Designing an antibody Fv against a Natrialba protein

The target is the halobacterial output domain-containing protein from Natrialba.

Target sequence: METKLLFSILEEIGEKETRNIADLPPLSDSIDVDALTRLAESKGIAVKFEYCGYEILVEDREVTVL

Starting Fv, with heavy (HC) and light (LC) chains each numbered sequentially: VH: EVQLQQSGPDLVKPGASVKISCKTSGYTFTSYIMHWVKQSHGKSLEWIGGIIISQDLISYNQKFKDKATMTVDKSSSTGYMELRSLTSEDSAVYYCTRGYYNPKLGAGFDYWGQGTLVTVSS VL: DIQMTQTTSSLSASLGDRVTITCSASQGISKRLNWYQQKPDGTVKLLIYYASNLYSGVPSRFSGSGSGTDYSLTISNLEPEDIATYYCQQYSGFPYTFGGGTKLEIK

Structure prediction before any mutation:
């Protein structure tokens, strides 16, 4: 899994918070980013976790803020 | 007094590697993105890639993915870029630069290092 | 890749002139465009971000405009320190790309 998935999460939250994405808390404080990346390579897997007070859904390599 | 201080010029042989350092001061290293940019003699600037340091998230221009390796040392506030398998086409000035990315307000490379000249002998 | 074209590679002007440098993108970039100044000694500075916002400390004689694919940098009341090469850069899509540069000279 390249950086694209993780960057998409940061972009979504940066947009909602109107913040520089470099100032957001580390994703690694909220989820094992290596594990997330590996799971997202598999079909039929959905991962939900909390980041910056938002619920994040990753499914089929797509990011949704719930 | 934001500063990005790059290592000095390198003269290297074809096939070798070079590692350029970019030591930063005057700001919180982990609160920004570090980018690397190539400027060939008399030519435009090319973005090599960037690191969102707080995230350990690296993005490469696909053109440079097999050429460049970017790393950081957070304890010394220093970024590095290694160029491998050098050819004459790699002869250029290389810049490190500090960036930010705000999806709504903008993004920019607001402080640049002084540049590092790499010359690959023929 | 999004191509950035600065059609004019070199431009001569007199002190006090108003100068406009143009930049076009191969597709719409939604104002995600920066302007940089590179002095002859190689020093690079950010001038304009998000197409039209003046970066802190940049003189107000610099301004940016544009939308879609067509953008411009305007320098009013040209001064000797404005001798430089000017680059546009898009950040709408990866990889980020730069225009070929426009070298400004004082005649």
């Amino acid at each position: 899994m390249e950086t694209k998935l993780l960057f998409s999460i940061l972009e979504e939250i940066g947009e909602k918070e109107t913040r520089n994405i470099a100032d957001l808390p580390p994703l690694s404080d909220s989820i094992d980013v290596d594990a997330l990346t590996r799971l997202a390579e598999s079909k039929g897997i959905a991962v939900k976790f909390e980041y910056c007070g938002y619920e994040i859904l990753v499914e089929d390599r797509e990011v949704t803020v719930l | 007094e934001v500063q990005l201080q790059q290592s000095g010029p390198d003269l290297v042989k074809p096939g070798a590697s070079v590692k350029i350092s970019c030591k930063t001061s005057g700001y919180t290293f982990t609160s920004y993105i570090m980018h690397w940019v190539k400027q060939s003699h008399g030519k435009s600037l090319e973005w090599i890639g960037g690191i969102i340091i707080s995230q350990d998230l690296i993005s490469y221009n696909q053109k440079f993915k097999d050429k460049a390796t970017m790393t950081v040392d957070k304890s010394s506030s220093t970024g590095y870029m290694e160029l491998r398998s050098l050819t004459s086409e790699d002869s250029a000035v290389y810049y490190c630069t500090r960036g930010y990315y705000n999806p709504k307000l903008g993004a920019g490379f607001d402080y640049w290092g002084q540049g590092t000249l790499v010359t690959v002998s023929s | 890749d999004i191509q950035m074209t600065q059609t004019t590679s070199s431009l001569s002007a007199s002190l006090g002139d108003r100068v406009t440098i143009t930049c076009s993108a191969s597709q719409g970039i939604s104002k995600r465009l920066n302007w940089y100044q590179q002095k002859p000694d190689g020093t690079v500075k950010l001038l304009i971000y998000y197409a039209s916002n003046l970066y802190s400390g940049v003189p107000s004689r610099f301004s940016g405009s544009g939308s879609g694919t067509d953008y411009s940098l305007t320098i009013s009341n040209l001064e000797p320190e404005d001798i430089a090469t000017y680059y546009c850069q898009q950040y709408s899509g990866f990889p980020y790309t730069f225009g070929g540069g426009t070298k400004l000279e004082i005649k």

Every structure and binding effect here is computed rather than measured.

Trial 1. Is the combined effect of HC p.Asp56Gly, p.Tyr100Glu and p.Asn102Trp on predicted affinity positive, negative or null?

Result: Strongly positive, and this variant becomes the current lead. In CDR-H3, Asn102 meets only target Arg19, whereas tryptophan spans Thr18, Arg19 and Asn20. HC position 100 keeps touching target Asn20, and position 56 in CDR-H2 has no lasting contact either way. The broad indole plausibly buries more of the target loop, though no replacement is tested alone.

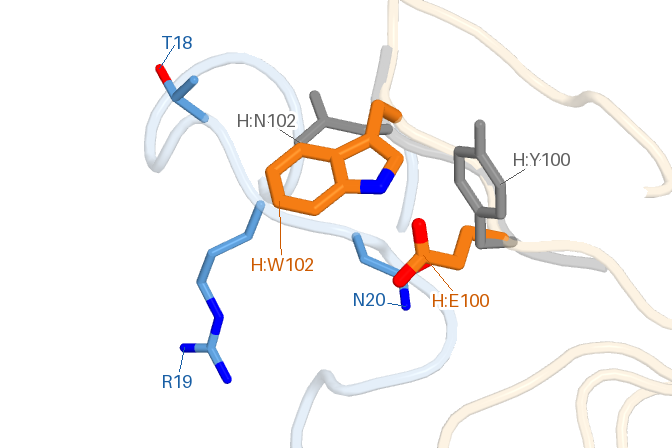
HC p.Asn102Trp and p.Tyr100Glu beside target Thr18, Arg19 and Asn20, with old side chains gray, new ones orange and target residues blue. Only one of the repeated predictions is pictured each time, with dashes for its possible hydrogen bonds; the text goes by what most predictions agree on, which may be fewer bonds.

Trial 2. Do HC p.Ser54Asn and p.Leu105Arg reduce predicted affinity?

Result: No, they raise it, and both join the current lead. In CDR-H2, Ser54 hydrogen-bonds to the backbone of target Ala22, while the longer asparagine reaches that of Leu24. In CDR-H3, Arg105 rests against target Thr18, which leucine no longer holds, and elsewhere HC Gln55 gains a hydrogen bond to target Tyr51. Either replacement could be responsible.

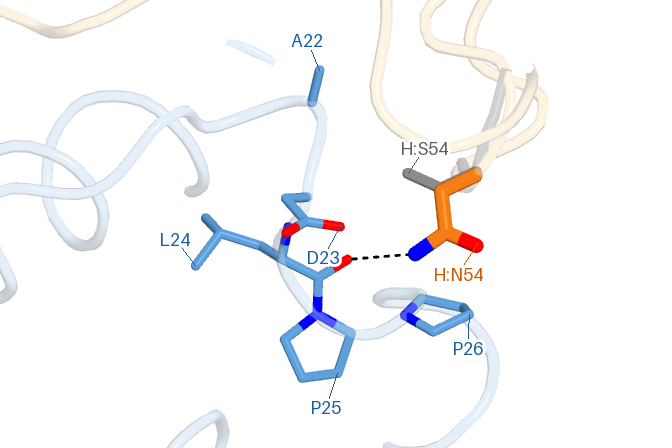
HC p.Ser54Asn beside target Ala22 through Pro26.

Trial 3. Are LC p.Arg32Lys, p.Ser92Asp and p.Tyr96Phe bad news for predicted binding?

Result: No, the news is neutral, and the current lead stays. Lys32 in CDR-L1 newly grazes target Glu11. In CDR-L3, position 92 remains unengaged and position 96 loses a faint touch on target Phe7. The bond from HC Gln55 to target Tyr51 also disappears, suggesting it is dispensable.

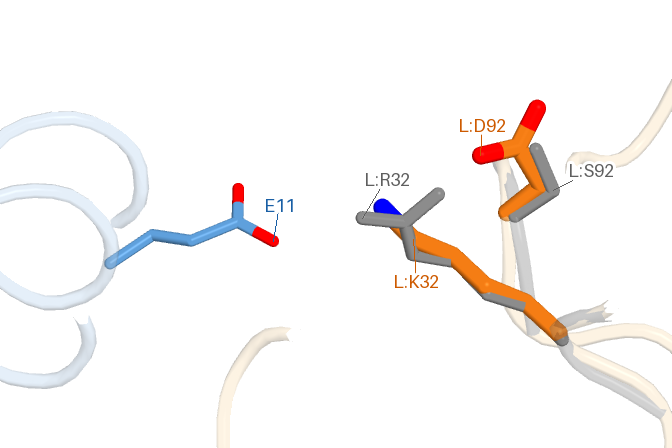
LC p.Arg32Lys and p.Ser92Asp with target Glu11.

Trial 4. Is modelled binding gained or reduced with LC p.Tyr96Phe alone?

Result: Neither; it is about unchanged, so the current lead stands. Removing the hydroxyl costs only a glancing contact with target Phe7, which apparently contributes little.

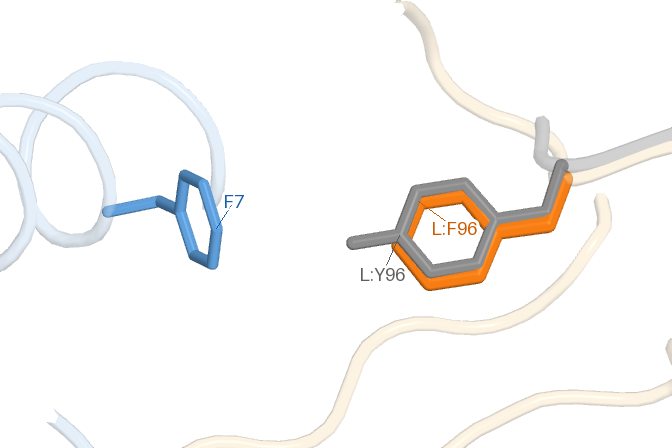
LC p.Tyr96Phe with target Phe7.

Trial 5. Is a variant with HC p.Tyr32Phe, p.Gln55Tyr and p.Tyr101Trp expected to bind less or more avidly than the current lead?

Result: Far less avidly, and it is discarded. It cannot be placed reliably, so only the old contacts offer clues. Tyr32 in CDR-H1 merely brushes target Ala22, but HC Gln55 hydrogen-bonds to the backbone of target Leu24, Pro25 and Leu27. HC Tyr101 fits against target Phe7 and Ile21 and hydrogen-bonds to Glu11. Bulkier side chains may disrupt these closely fitted polar contacts.

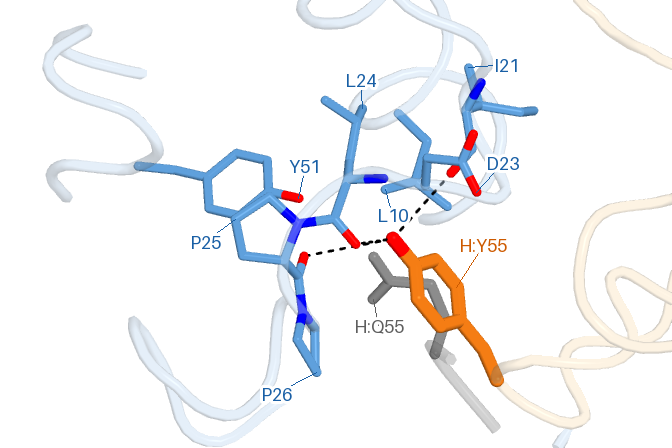
HC p.Gln55Tyr with target residues including Leu10, Leu24, Pro25 and Pro26.

Trial 6. Is the effect of HC p.Ser31Asp on computed affinity positive, negative or null?

Result: Essentially null, and the current lead stays. This CDR-H1 serine hydrogen-bonds to target Asp23; aspartate instead lies against it, bringing like charges close. The backbone bond to target Asn20 survives, which may explain the tolerance.

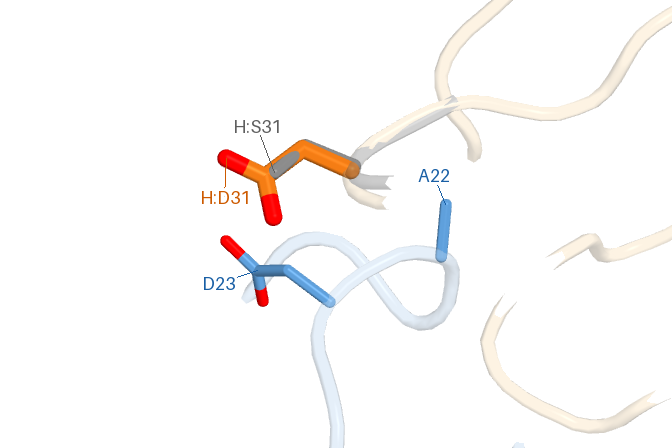
HC p.Ser31Asp beside target Ala22 and Asp23.

Trial 7. Do LC p.Ser92Asp and p.Tyr96Phe reduce predicted affinity?

Result: No, they leave it about as is, and neither is kept. LC position 92 still has no stable partner, and Phe96 again loses only a light touch on target Phe7. Both positions appear peripheral.

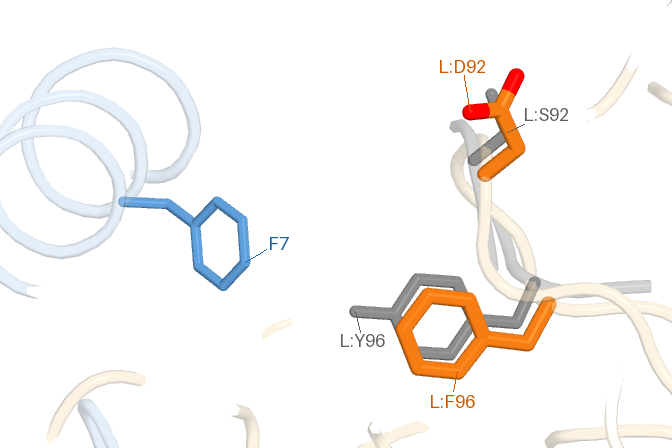
LC p.Tyr96Phe and p.Ser92Asp with target Phe7.

Trial 8. Are HC p.Ser31Tyr, p.Tyr32Ser and p.Tyr101Asn bad news for modelled binding?

Result: Yes, it suffers greatly, and the current lead stands. HC Asn101 keeps the backbone bond to target Ile21 but loses tyrosine's contacts with Phe7, Glu11 and Asn20. HC Tyr31 forfeits serine's bonds to target Asn20 and Asp23, while HC position 32 still skims target Ala22. Losing the ring at 101 probably hurts, but Tyr31 may share the blame.

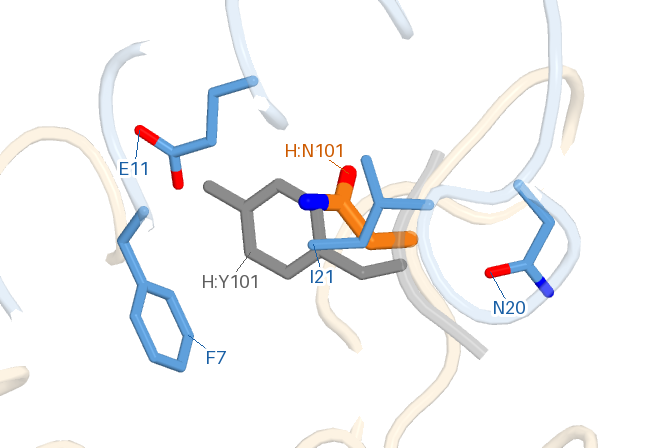
HC p.Tyr101Asn with target Phe7, Glu11, Asn20 and Ile21.

Trial 9. Is predicted binding gained or reduced with HC p.Trp102Asn and LC p.Tyr96Trp?

Result: Sharply reduced, so both are dropped. Restoring HC Asn102 gives up target Thr18 and Asn20, leaving only Arg19. LC Trp96 grazes target Phe7 much as tyrosine does, making the lost loop coverage the likelier cause.

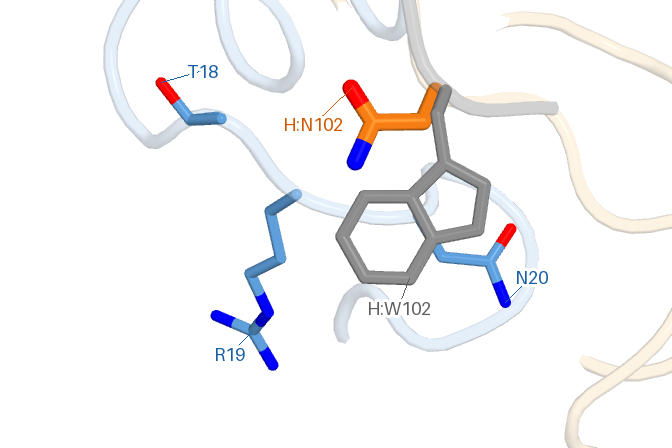
HC p.Trp102Asn beside target Thr18, Arg19 and Asn20.

Trial 10. Is the HC p.Tyr32Phe variant expected to bind less or more avidly than the current lead?

Result: About equally avidly, and it is not adopted. Either ring just brushes target Ala22, so the hydroxyl seems unnecessary. This points to HC positions 55 and 101, singly or together, as the trouble in trial 5.

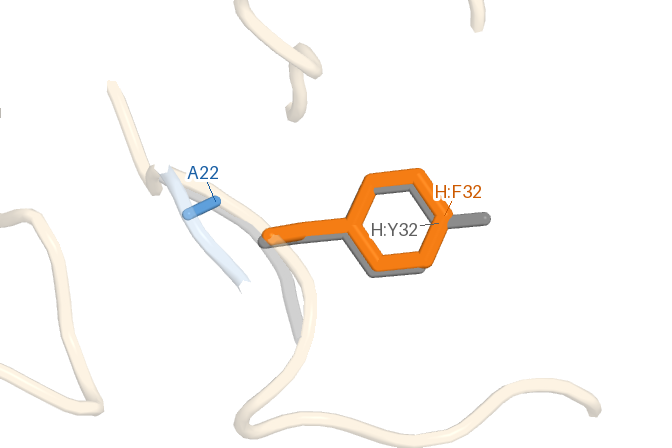
HC p.Tyr32Phe beside target Ala22.

Trial 11. Is the effect of LC p.Pro95Ser on predicted affinity positive, negative or null?

Result: Positive, and it enters the current lead. Neither residue at this CDR-L3 position holds the target, so direct contacts do not explain the gain. Elsewhere, HC Asn54 now leans on target Pro26. Removing the rigid proline might let the Fv settle differently.

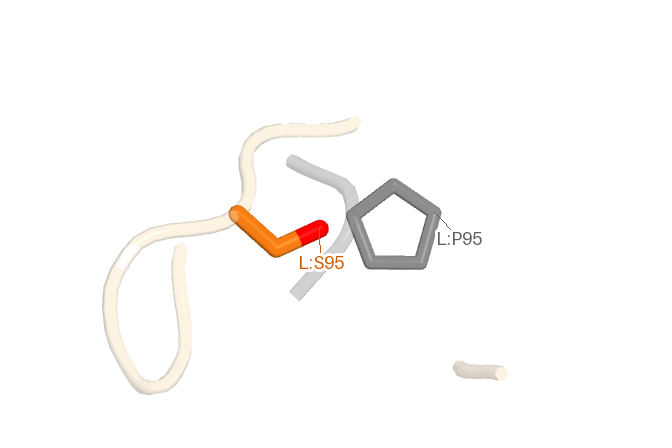
LC p.Pro95Ser, with no target residue near enough to draw.

Trial 12. Do HC p.Trp102Gly and LC p.Gly93Glu reduce computed affinity?

Result: Yes, greatly, and neither is kept. HC Gly102 scarcely reaches target Arg19, and neighbouring HC Pro103 loses target Glu11, Gly14 and Ile21. Glycine may both remove contact surface and loosen CDR-H3. LC Glu93, in CDR-L3, loses a faint contact with target Phe7 and could also contribute.

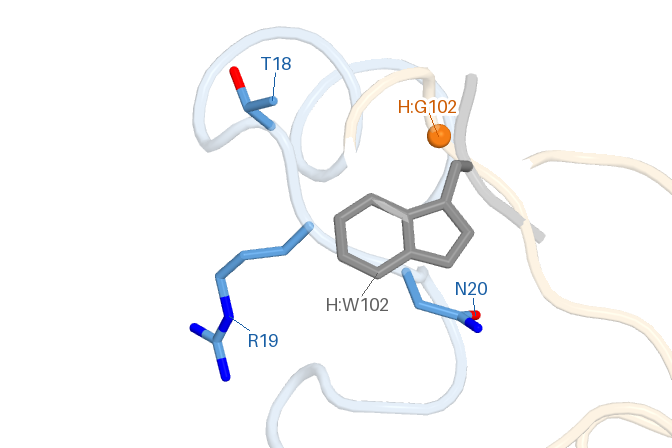
HC p.Trp102Gly with target Thr18, Arg19 and Asn20.

Trial 13. Are HC p.Ser31Thr and p.Tyr32Arg bad news for predicted binding?

Result: No, they are roughly neutral, and the current lead stays. HC Thr31 loses the hydrogen bond to target Asp23 but still touches it and keeps the backbone bond to Asn20. HC Arg32 only skims target Asn20 and Ala22, consistent with a tolerant rim.

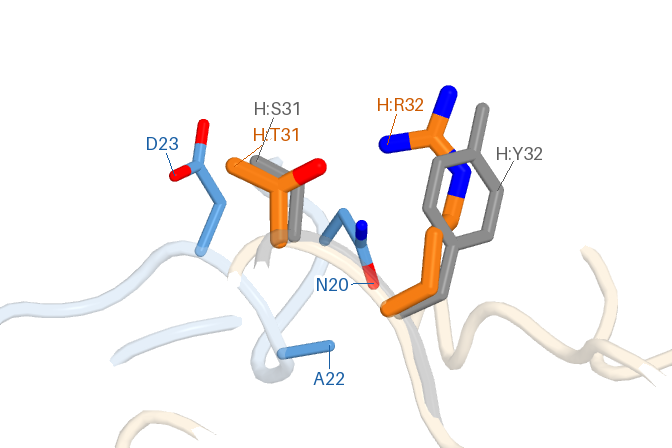
HC p.Ser31Thr and p.Tyr32Arg beside target Asn20, Ala22 and Asp23.

Trial 14. Is modelled binding gained or reduced with HC p.Ile58Thr?

Result: Neither; it barely moves, and isoleucine stays. This CDR-H2 position hydrogen-bonds to target Thr3 through its backbone, which threonine also supplies.

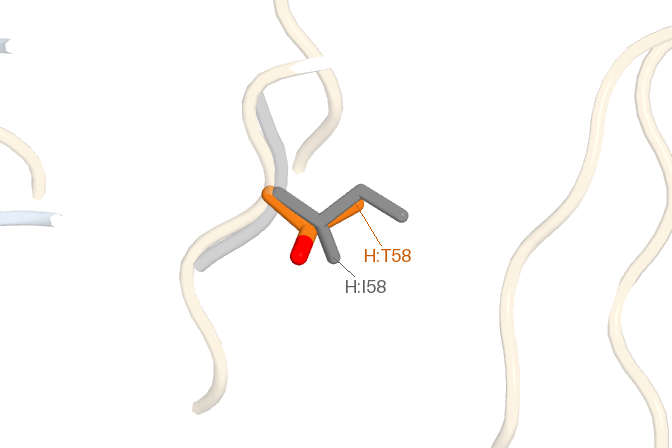
HC p.Ile58Thr, with no target residue near enough to draw.

Trial 15. Is a variant with HC p.Ser31Asn, p.Asn54Val and p.Gln55Leu expected to bind less or more avidly than the current lead?

Result: Far less avidly, and it is discarded. No dependable complex emerges, so its contacts are unknown. Valine and leucine side chains cannot replace the amides' hydrogen bonds to the backbone of target Leu24, Pro25 and Leu27. That is a plausible cause, although HC Asn31 is not cleared.

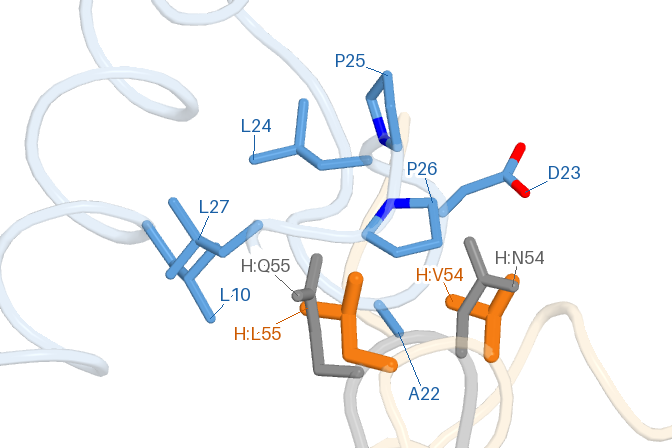
HC p.Gln55Leu and p.Asn54Val, laid onto the earlier design's pose, with target Leu10 and Ala22 through Leu27.

Trial 16. Is the effect of HC p.Asn54Asp, p.Leu57His and p.Arg105Phe on predicted affinity positive, negative or null?

Result: Strongly negative, and the current lead stands. The variant's placement is too uncertain to read. Leu57 in CDR-H2 normally nestles against target Thr3, Leu6 and Phe7, a largely nonpolar patch that may suit histidine poorly. HC Asp54 lacks asparagine's hydrogen-bond donor, and HC Phe105 replaces the arginine touching target Thr18. Any of them could matter.

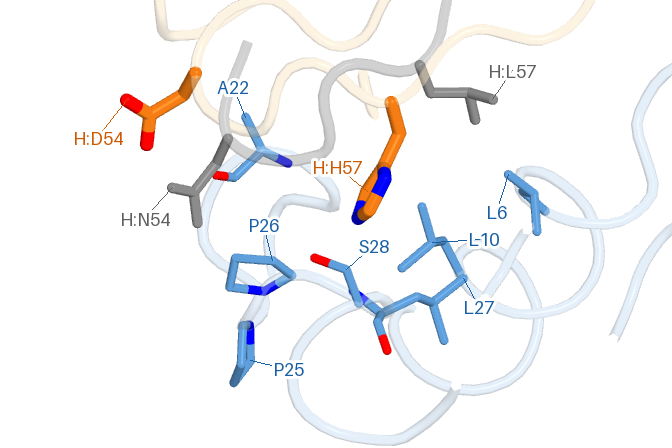
HC p.Leu57His and p.Asn54Asp with target residues including Leu6, Leu10, Pro25 and Pro26.

Trial 17. Does HC p.Trp102Tyr reduce predicted affinity?

Result: No, it stays about the same, and tryptophan is retained. Tyrosine loses target Thr18 but still covers Arg19 and Asn20, suggesting that an aromatic ring across those residues is enough.

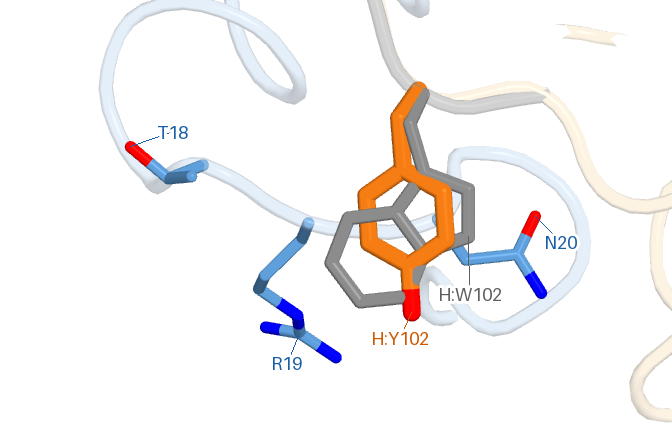
HC p.Trp102Tyr beside target Thr18, Arg19 and Asn20.

The best design overall comes from trial 11 and is predicted to bind far better than the start. It carries HC p.Ser54Asn, p.Asp56Gly, p.Tyr100Glu, p.Asn102Trp and p.Leu105Arg, plus LC p.Pro95Ser.

Final sequence: VH: EVQLQQSGPDLVKPGASVKISCKTSGYTFTSYIMHWVKQSHGKSLEWIGGIIINQGLISYNQKFKDKATMTVDKSSSTGYMELRSLTSEDSAVYYCTRGEYWPKRGAGFDYWGQGTLVTVSS VL: DIQMTQTTSSLSASLGDRVTITCSASQGISKRLNWYQQKPDGTVKLLIYYASNLYSGVPSRFSGSGSGTDYSLTISNLEPEDIATYYCQQYSGFSYTFGGGTKLEIK

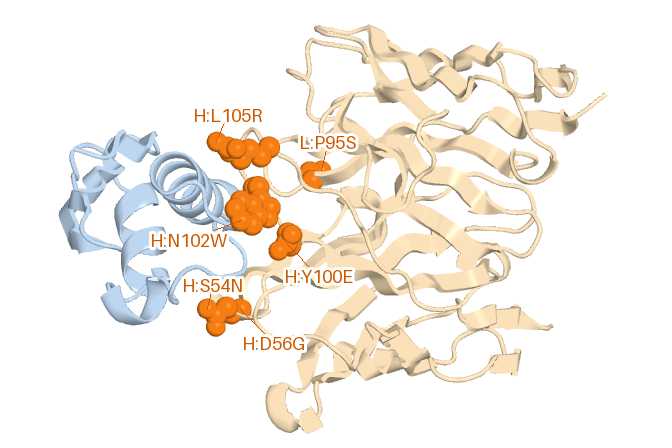
The final complex, with the target pale blue, the binder pale orange and side chains that differ from the start as orange spheres.

The predictions favor an interface carried by CDR-H2 and CDR-H3. In CDR-H3, they favor Tyr101 against target Phe7, Glu11 and Ile21, and tryptophan or tyrosine at 102 over target Arg19 and Asn20. HC Pro103 lies along the target helix, and HC Lys104 forms a salt bridge with target Glu15, though neither is varied. In CDR-H2, they favor amides at 54 and 55 for the target's exposed backbone, and nonpolar Leu57 beside target Leu6 and Phe7. Serine is preferred to proline at LC 95, apparently indirectly.

Changes at HC 32 and 58 or LC 92 and 96 offer little predicted benefit. The choices to avoid are small residues at HC 101 or 102, extra bulk at HC 55 or 101, loss of the amides at HC 54 and 55, and a polar residue at HC 57, although each warning rests on replacements made in combination.